# Reading a minibinder's interface with a SUMO-like protein

The target is the ubiquitin-like Rad60 SUMO-like protein of *Medicago truncatula*.

Target sequence: MASNGKRKASERDEISSDDSVRINFSIRAQDGSRVFFKVNPDRYLKIPFKKYCQKSNLEYETVTFLLEGKRINGNRQTPRTLKLKNGAEIDVMKQQTGGGDEAL

Its binding site spans strands carrying N24, F25, R34, F36, F37, K38 and E89, along with loop residues R22, N86 and G87 and the helix residue K51.

Our binder is helical and 91 residues long.

Starting sequence: SNRRERIRRLIRELRSFVEKYEPFSESEAYSINAKLYFAERGRASAKELDDFYEEFVEFLRELQRKKGISDREARRYLRLFERIAREIKAQ

Here is the predicted structure of the unmutated complex.
């Protein structure tokens, strides 16, 4: 696992904005309540998303996080790769389980 | 405006205090400074500001218990928070 051969020279010593900057965002529930986060922009969003779920007594796998209506894959996306702006608001909602067959 | 500049100065002072004591780890992403970021920009409701205040009171109580900050120091920063909230709500 500690293979240094994978395109990682840019990870360890980059004097980048992630060393000097944190990103602020909120996660907003359907009832309008919000939880506020300040995170490293190069870490996966699953970390704050799981923290949100713990605080809200939700299972991480049962909810969907949305930025401007588009689903976020917190397991593979960081604030930087998502181009999340400082002060962004992320919506969380329960996954639909039966909405697809309602309109026959 | 003079009000916005005053609010930024007050928040900077509060943030210096909070950053001194607020632990950071990748597993603890919550931040009073993040709440103040939104409040500074007028993006916090009156109810949210009241919730922030209560969380800040609890934070100060914990610092008194665990880090030994004095009642005088705690009251100083509580009054600073109250002033910030007042200035923001007046916008």
């Amino acid at each position: 696992m500690a293979s240094n051969g994978k395109r990682k020279a840019s990870e360890r010593d980059e004097i980048s904005s992630d060393d000097s900057v944190r990103i602020n965002f909120s996660i907003r529930a359907q009832d309008g309540s919000r939880v506020f986060f300040k995170v490293n922009p190069d870490r996966y969003l699953k970390i704050p998303f799981k923290k949100y779920c713990q605080k809200s007594n939700l299972e991480y796998e049962t909810v969907t996080f949305l930025l401007e209506g588009k689903r976020i894959n917190g397991n593979r996306q960081t604030p930087r790769t998502l181009k999340l702006k400082n002060g962004a608001e992320i919506d969380v909602m329960k996954q639909q389980t039966g909405g697809g067959d309602e309109a026959l | 405006s003079n009000r916005r500049e005053r609010i930024r100065r007050l928040i900077r002072e509060l943030r210096s205090f909070v950053e001194k004591y607020e632990p950071f780890s990748e597993s603890e992403a919550y931040s009073i400074n993040a709440k103040l970021y939104f409040a500074e920009r007028g993006r916090a409701s009156a109810k949210e500001l009241d919730d922030f205040y209560e969380e800040f009171v609890e934070f100060l109580r914990e610092l008194q218990r665990k880090k030994g900050i004095s009642d005088r120091e705690a009251r100083r920063y509580l009054r600073l928070f109250e002033r910030i909230a007042r200035e923001i709500k007046a916008q």

All structures and outcomes here are computed, and none has been checked by experiment. Each variant makes swaps in the template, meaning the best binder so far. Residues belong to the binder unless assigned to the target.

## F to Y at position 24, A to V at 34, F to Y at 38

F24, in helix 1, touches target R22. In helix 2, A34 meets target F36 and F37, while F38 nestles among target N24, F25, F36 and G87. Which way would these swaps move binding?

Prediction: Sharply downward. No reliable pose emerges, perhaps because the larger side chains crowd the interface.

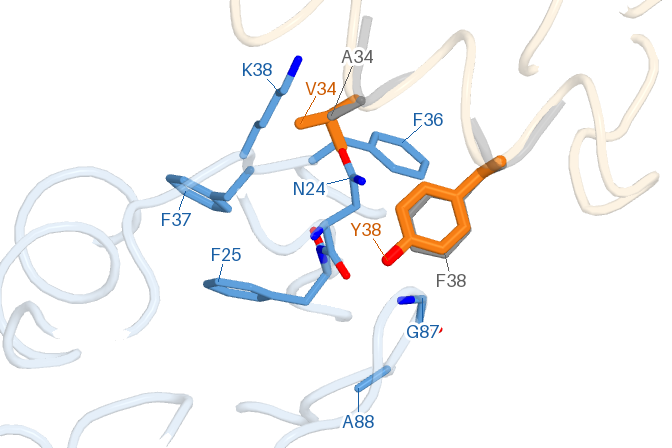
F38Y and A34V on the template's pose near target F25, F36 and F37, with old side chains gray, new ones orange and target residues blue. The close-ups each come from a single predicted structure, whose polar contacts are dashed; some don't hold up in repeat predictions, and the text doesn't count them.

## E to Q at position 19, E to T at 26, N to Y at 33

E19, in helix 1, forms a salt bridge with target K38. In helix 2, E26 pairs with target R43, and N33 grazes target K38. How would you describe the impact?

Prediction: Strongly negative. The binder finds no convincing placement. Lost charge pairs or the bulky tyrosine could be responsible.

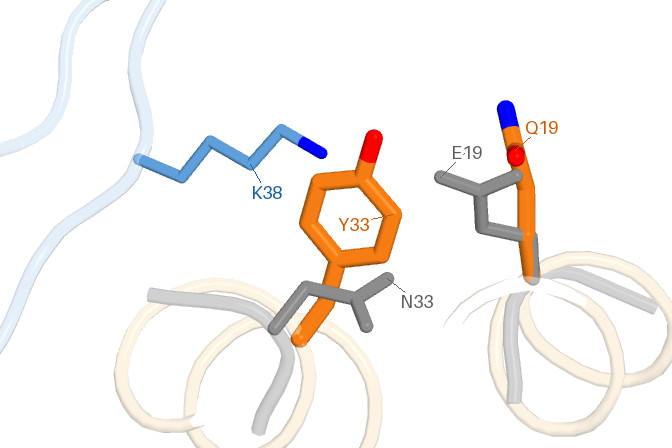
N33Y and E19Q on the template's pose beside target K38.

## E to D at position 26, S to D at 27, N to E at 33

E26 and N33 start as before, and S27 makes a backbone hydrogen bond with target K51. Does this variant bind more tightly or more loosely?

Prediction: More tightly, and it becomes the template. The pose shifts, D26 and D27 preserve the old contacts, and E33 gains a salt bridge with target K38. Extra negative charge plausibly suits this basic patch, though no single swap can claim the gain.

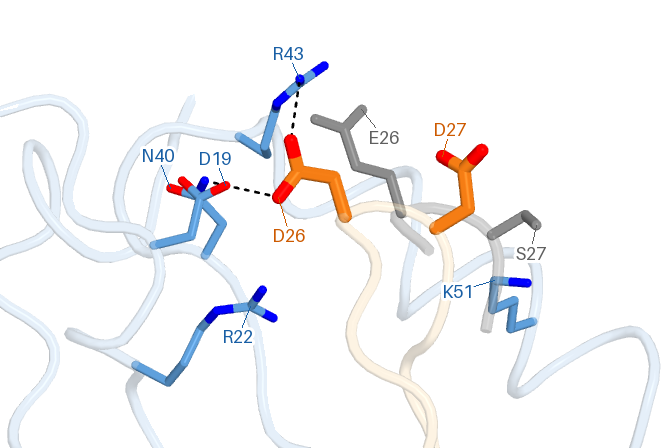
E26D and S27D with target N40, R43 and K51.

## K to E at position 20, Y to S at 37, F to L at 38

K20, in helix 1, has no lasting target contact. Y37, beside F38 in helix 2, lies against target N24, N86 and G87 and hydrogen-bonds to the backbone of that N86. Do these swaps help, hurt or do neither?

Prediction: They hurt badly. The pose becomes uncertain, probably because two neighboring rings leave the interface together.

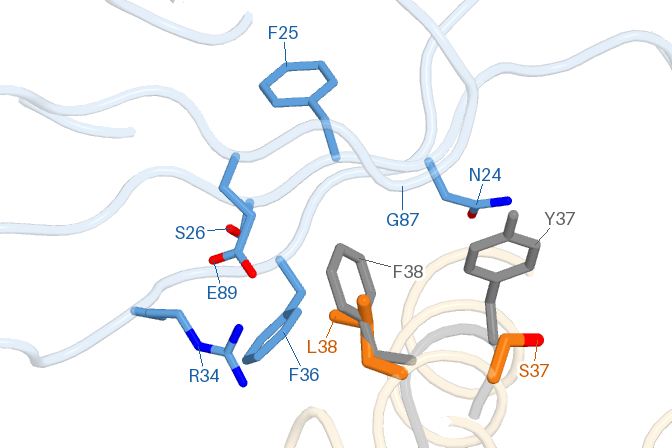
F38L and Y37S on the template's pose near target N24, F36 and G87.

## A to M at position 44

A44, in the loop after helix 2, only brushes target R34. If the template acquires methionine here, where does binding go?

Prediction: Sharply upward, and M44 is carried forward. It settles against target F36. The pose shifts, with F52 leaving target F36 and F38 leaving target S26 and E89. A long, flexible, nonpolar chain covering the aromatic ring seems to outweigh those losses.

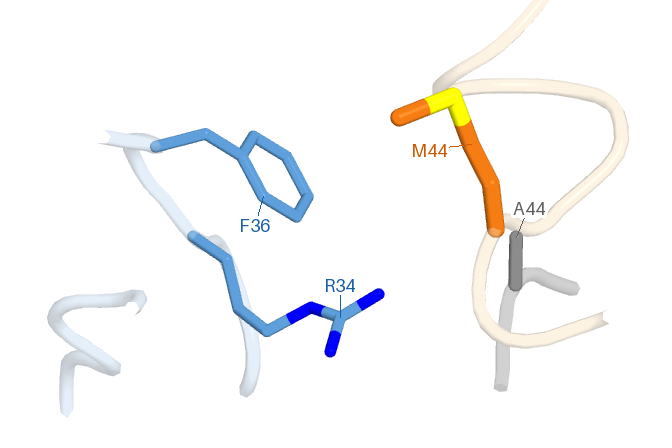
A44M beside target R34 and F36.

## F to I at position 24, F to L at 38

F24 now lacks a steady target partner, while F38 still meets target N24, F25, F36 and G87. What impact do you expect?

Prediction: Very negative, with no dependable pose. F38 is the likelier loss, since leucine is nonpolar but lacks a ring's broad, flat face.

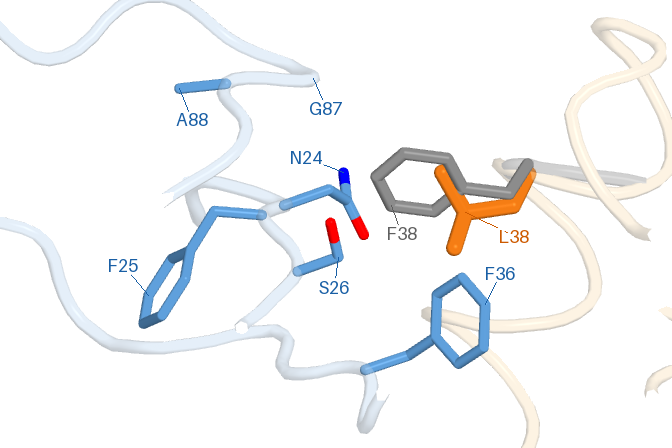
F38L on the template's pose among target N24, F25, F36 and G87.

## K to I at position 35, Y to T at 37, R to N at 43

K35, in helix 2, rests on target F36 near the like-charged target K55. Y37 holds the target's N86 loop. The binder's loop residue R43 pairs with target E89 and makes backbone hydrogen bonds with target R34 and G87. Tighter or looser?

Prediction: Far looser, and no clear pose forms. Any relief from charge repulsion is probably overwhelmed by shortening two well-connected side chains.

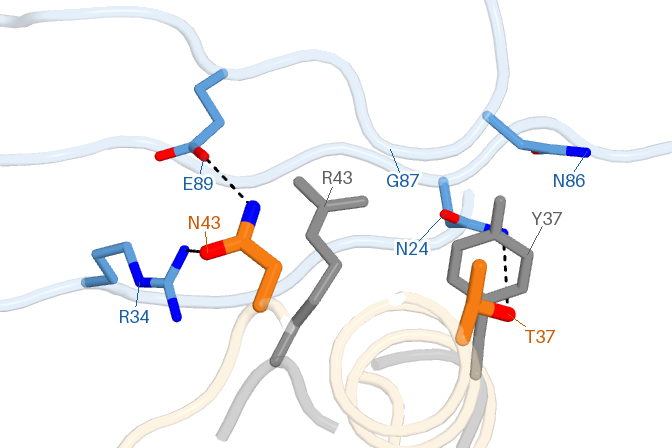
R43N and Y37T with target N24, R34, N86, G87 and E89.

## F to Y at position 24, D to K at 27, R to V at 43

F24 has no stable contact, D27 skims target R43 and I47, and binder R43 links target R34, G87 and E89. Helpful, harmful or neutral?

Prediction: Very harmful. Y24 and K27 find no steady partners, and V43 keeps only the backbone bond to target R34. Losing arginine's charge and reach may explain it, although K27 also brings positive charge toward a basic patch.

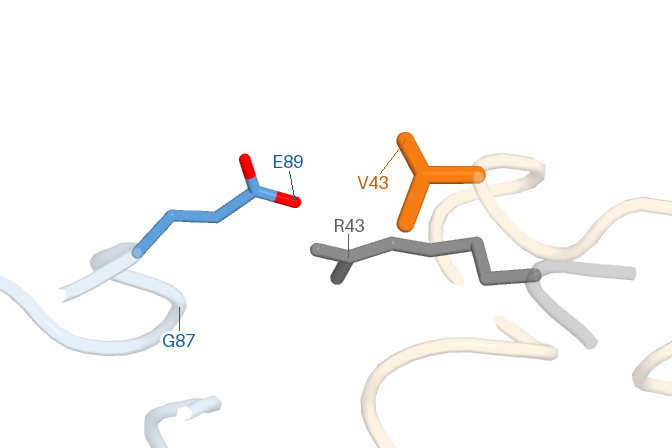
R43V near target G87 and E89.

## A to Y at position 29, F to V at 38

A29, in helix 2, touches target F37 and K51, and F38 occupies its usual niche. Which direction does binding take?

Prediction: Steeply downward. In a shifted pose, Y29 adds target I47 and a backbone bond to target K38, and Y30 gains contacts too. But V38 reaches only target F36, and A34 loses target F37. The gains apparently cannot repay an underfilled niche.

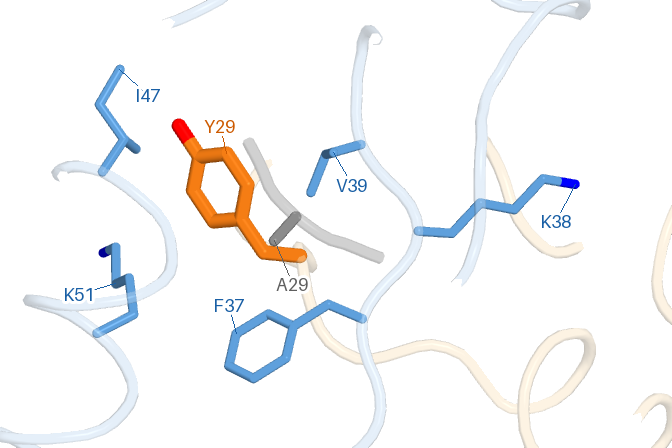
A29Y with target F37, K38, I47 and K51.

## K to L at position 35, F to Y at 38

K35 and F38 both lean on target F36. How would you judge the effect of these swaps?

Prediction: Heavily negative. L35 scarcely reaches target F36. Y38 loses target N24 but hydrogen-bonds to the backbone of target S26, G87 and A88, while Y30 and S31 gain contacts. The contacts alone do not explain so large a drop, though burying a hydroxyl can cost more than its bonds return.

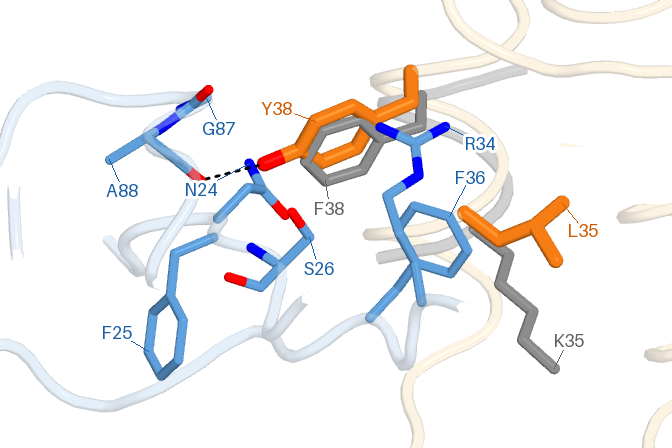
F38Y and K35L with target S26, F36, G87 and A88.

## D to E at position 26, E to L at 33

D26 now hydrogen-bonds to target N40, and E33 forms its salt bridge with target K38. Will the grip tighten or loosen?

Prediction: It tightens, giving us a new template. E26 has no steady contact, and L33 lies against target K38. D27 gains a salt bridge with target K51, while A29 leaves target F37. Leucine may suit lysine's hydrocarbon stem, though the new charge pair could also contribute.

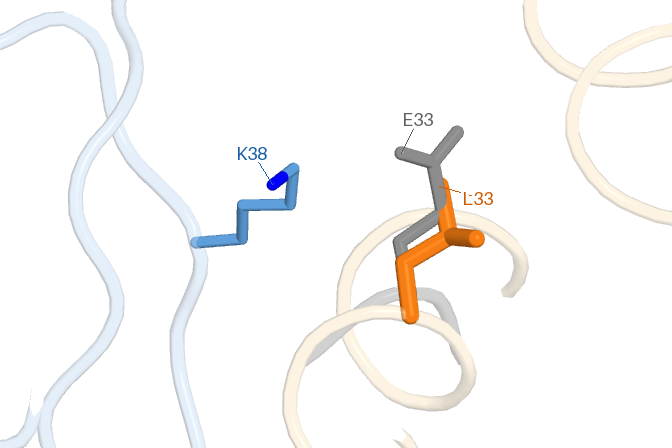
E33L beside target K38.

## A to P at position 34, F to V at 38

A34 sits against target F36, F37 and K38, one helical turn from F38 in its niche. Help, harm or no change?

Prediction: Severe harm, without a trustworthy pose. Proline probably distorts helix 2, and valine offers much less surface than phenylalanine.

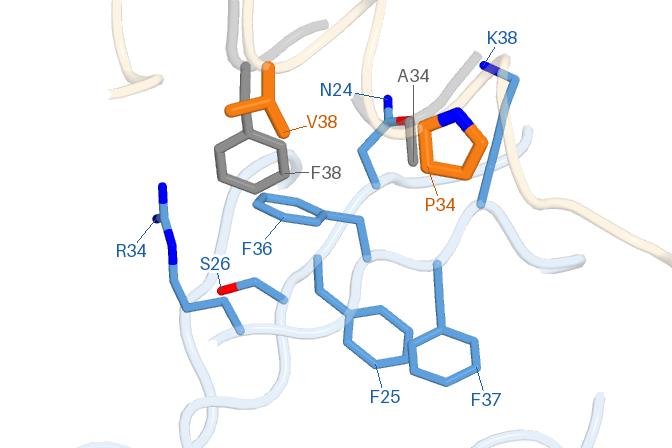
F38V and A34P on the template's pose near target F25, F36, F37 and K38.

## Y to F at position 30

Y30, in helix 2, now touches target R22 and K38 and hydrogen-bonds to that arginine. Without its hydroxyl, where would binding move?

Prediction: Far downward. F30 touches both residues but loses the hydrogen bond, the pose shifts, and A34 parts from target K38. The hydroxyl seems to help position the helix.

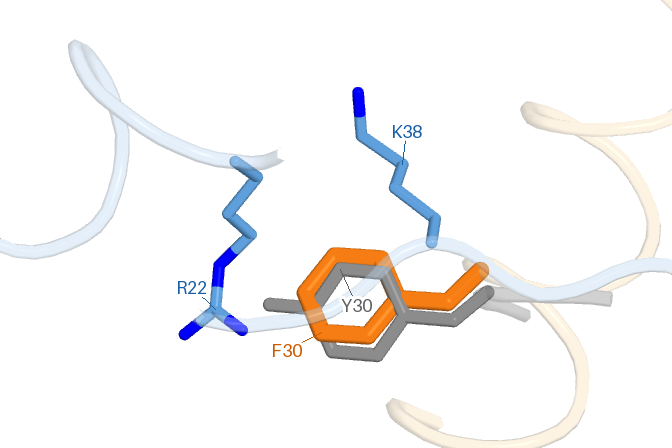
Y30F with target R22 and K38.

## R to Y at position 43

Binder R43 still engages target R34, G87 and E89. What is the impact of a ring here?

Prediction: Strongly negative. Like valine earlier, tyrosine retains only the backbone bond to target R34. This lone swap suggests that arginine's charged tip matters, serving both target E89 and the backbone of target G87.

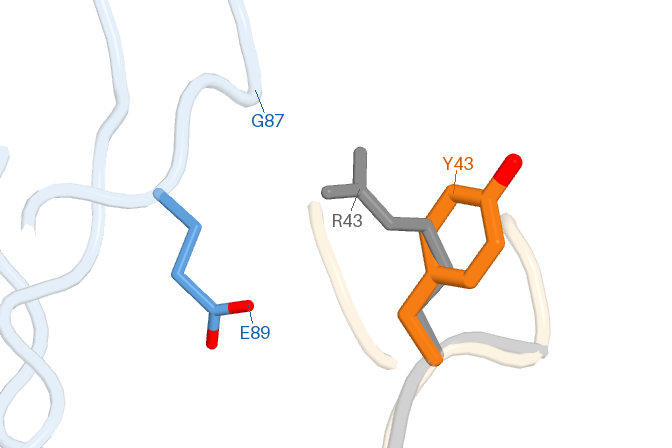
R43Y near target G87 and E89.

## Y to F at position 30, A to L at 34

Y30 bonds to target R22, and A34 fits close against the target's F36 strand. Is this variant a tighter or a looser binder?

Prediction: Much looser, with no settled pose. The swap at 30 is already costly alone, and leucine may add crowding.

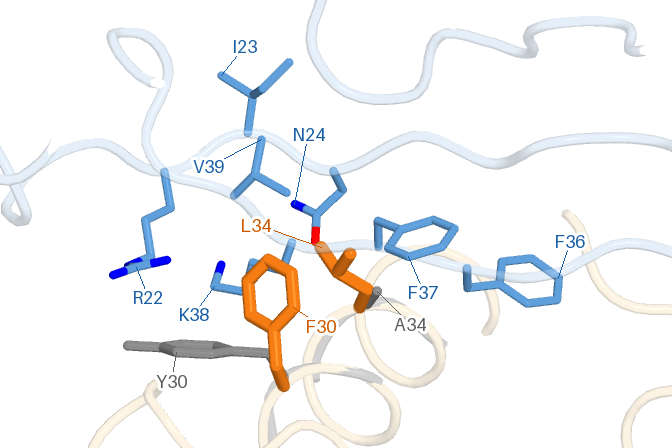
A34L and Y30F on the template's pose near target R22, F36, F37 and K38.

## L to E at position 33, E to R at 82

L33 rests against target K38, while E82, in helix 4, makes no regular target contact. How do you rate this pair?

Prediction: It hurts, even though E33 regains the salt bridge with target K38. R82 also lacks a target partner, so the result points toward leucine over glutamate at 33, without excluding an indirect effect from 82.

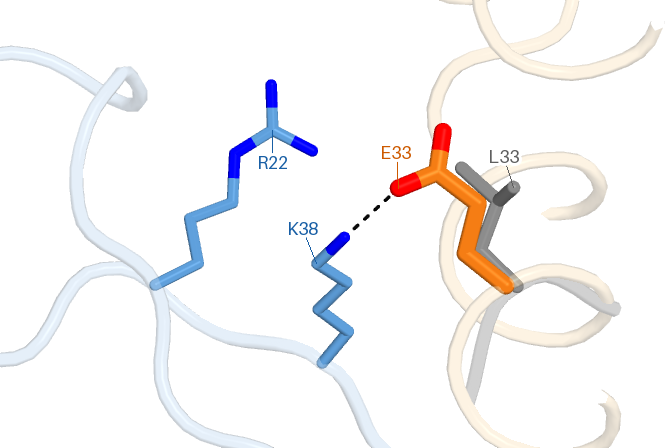
L33E with target R22 and K38.

## Y to K at position 37

Y37 covers target N24, N86 and G87 and bonds to the loop's backbone. Which way would lysine send binding?

Prediction: A long way down. No credible pose remains. Lysine presumably cannot reproduce the ring's packing and its well-placed hydroxyl.

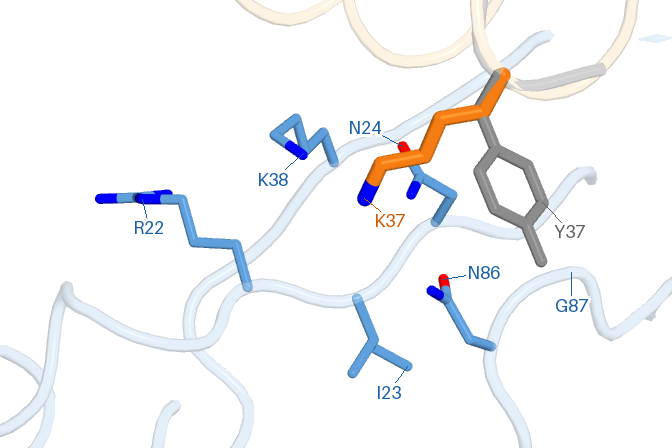
Y37K on the template's pose near target N24, N86 and G87.

## What the target wants

The best design carries S to D at position 27, N to L at position 33 and A to M at position 44, with position 26 back at E. Its modelled interface is confident, and it is predicted to bind far better than the start.

Final sequence: SNRRERIRRLIRELRSFVEKYEPFSEDEAYSILAKLYFAERGRMSAKELDDFYEEFVEFLRELQRKKGISDREARRYLRLFERIAREIKAQ

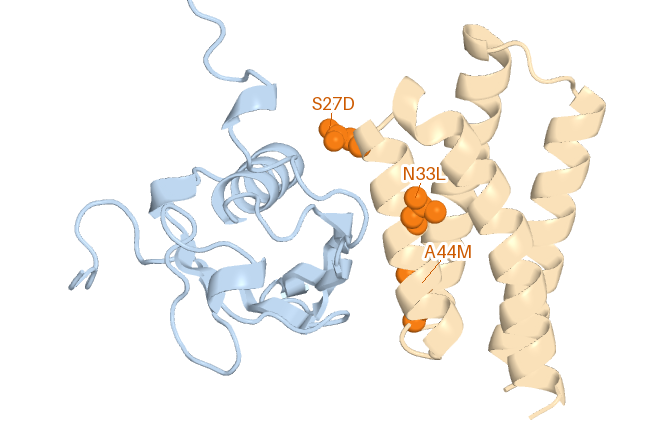
The final complex, with the target pale blue, the binder pale orange and side chains that differ from the start as orange spheres.

The predictions favor close packing around target F36, supplied by a small A34, an aromatic F38 and a long nonpolar M44, with K35 alongside. Every variant replacing A34 or F38 fares far worse, although each includes other swaps.

Around that center, they favor specific polar partners: Y30 for target R22, Y37 for the backbone of target N86, and binder R43 for target G87 and E89. Single swaps support all three. Acidic D27 and E48 pair with target K51 and R34 respectively, while leucine appears preferable at 33, against target K38.

They argue against removing the hydroxyl at 30, the tyrosine at 37 or the arginine at 43, and more tentatively against bulk or proline at 34 and a smaller or more polar residue at 38. An extra salt bridge or hydrogen bond does not guarantee better predicted binding.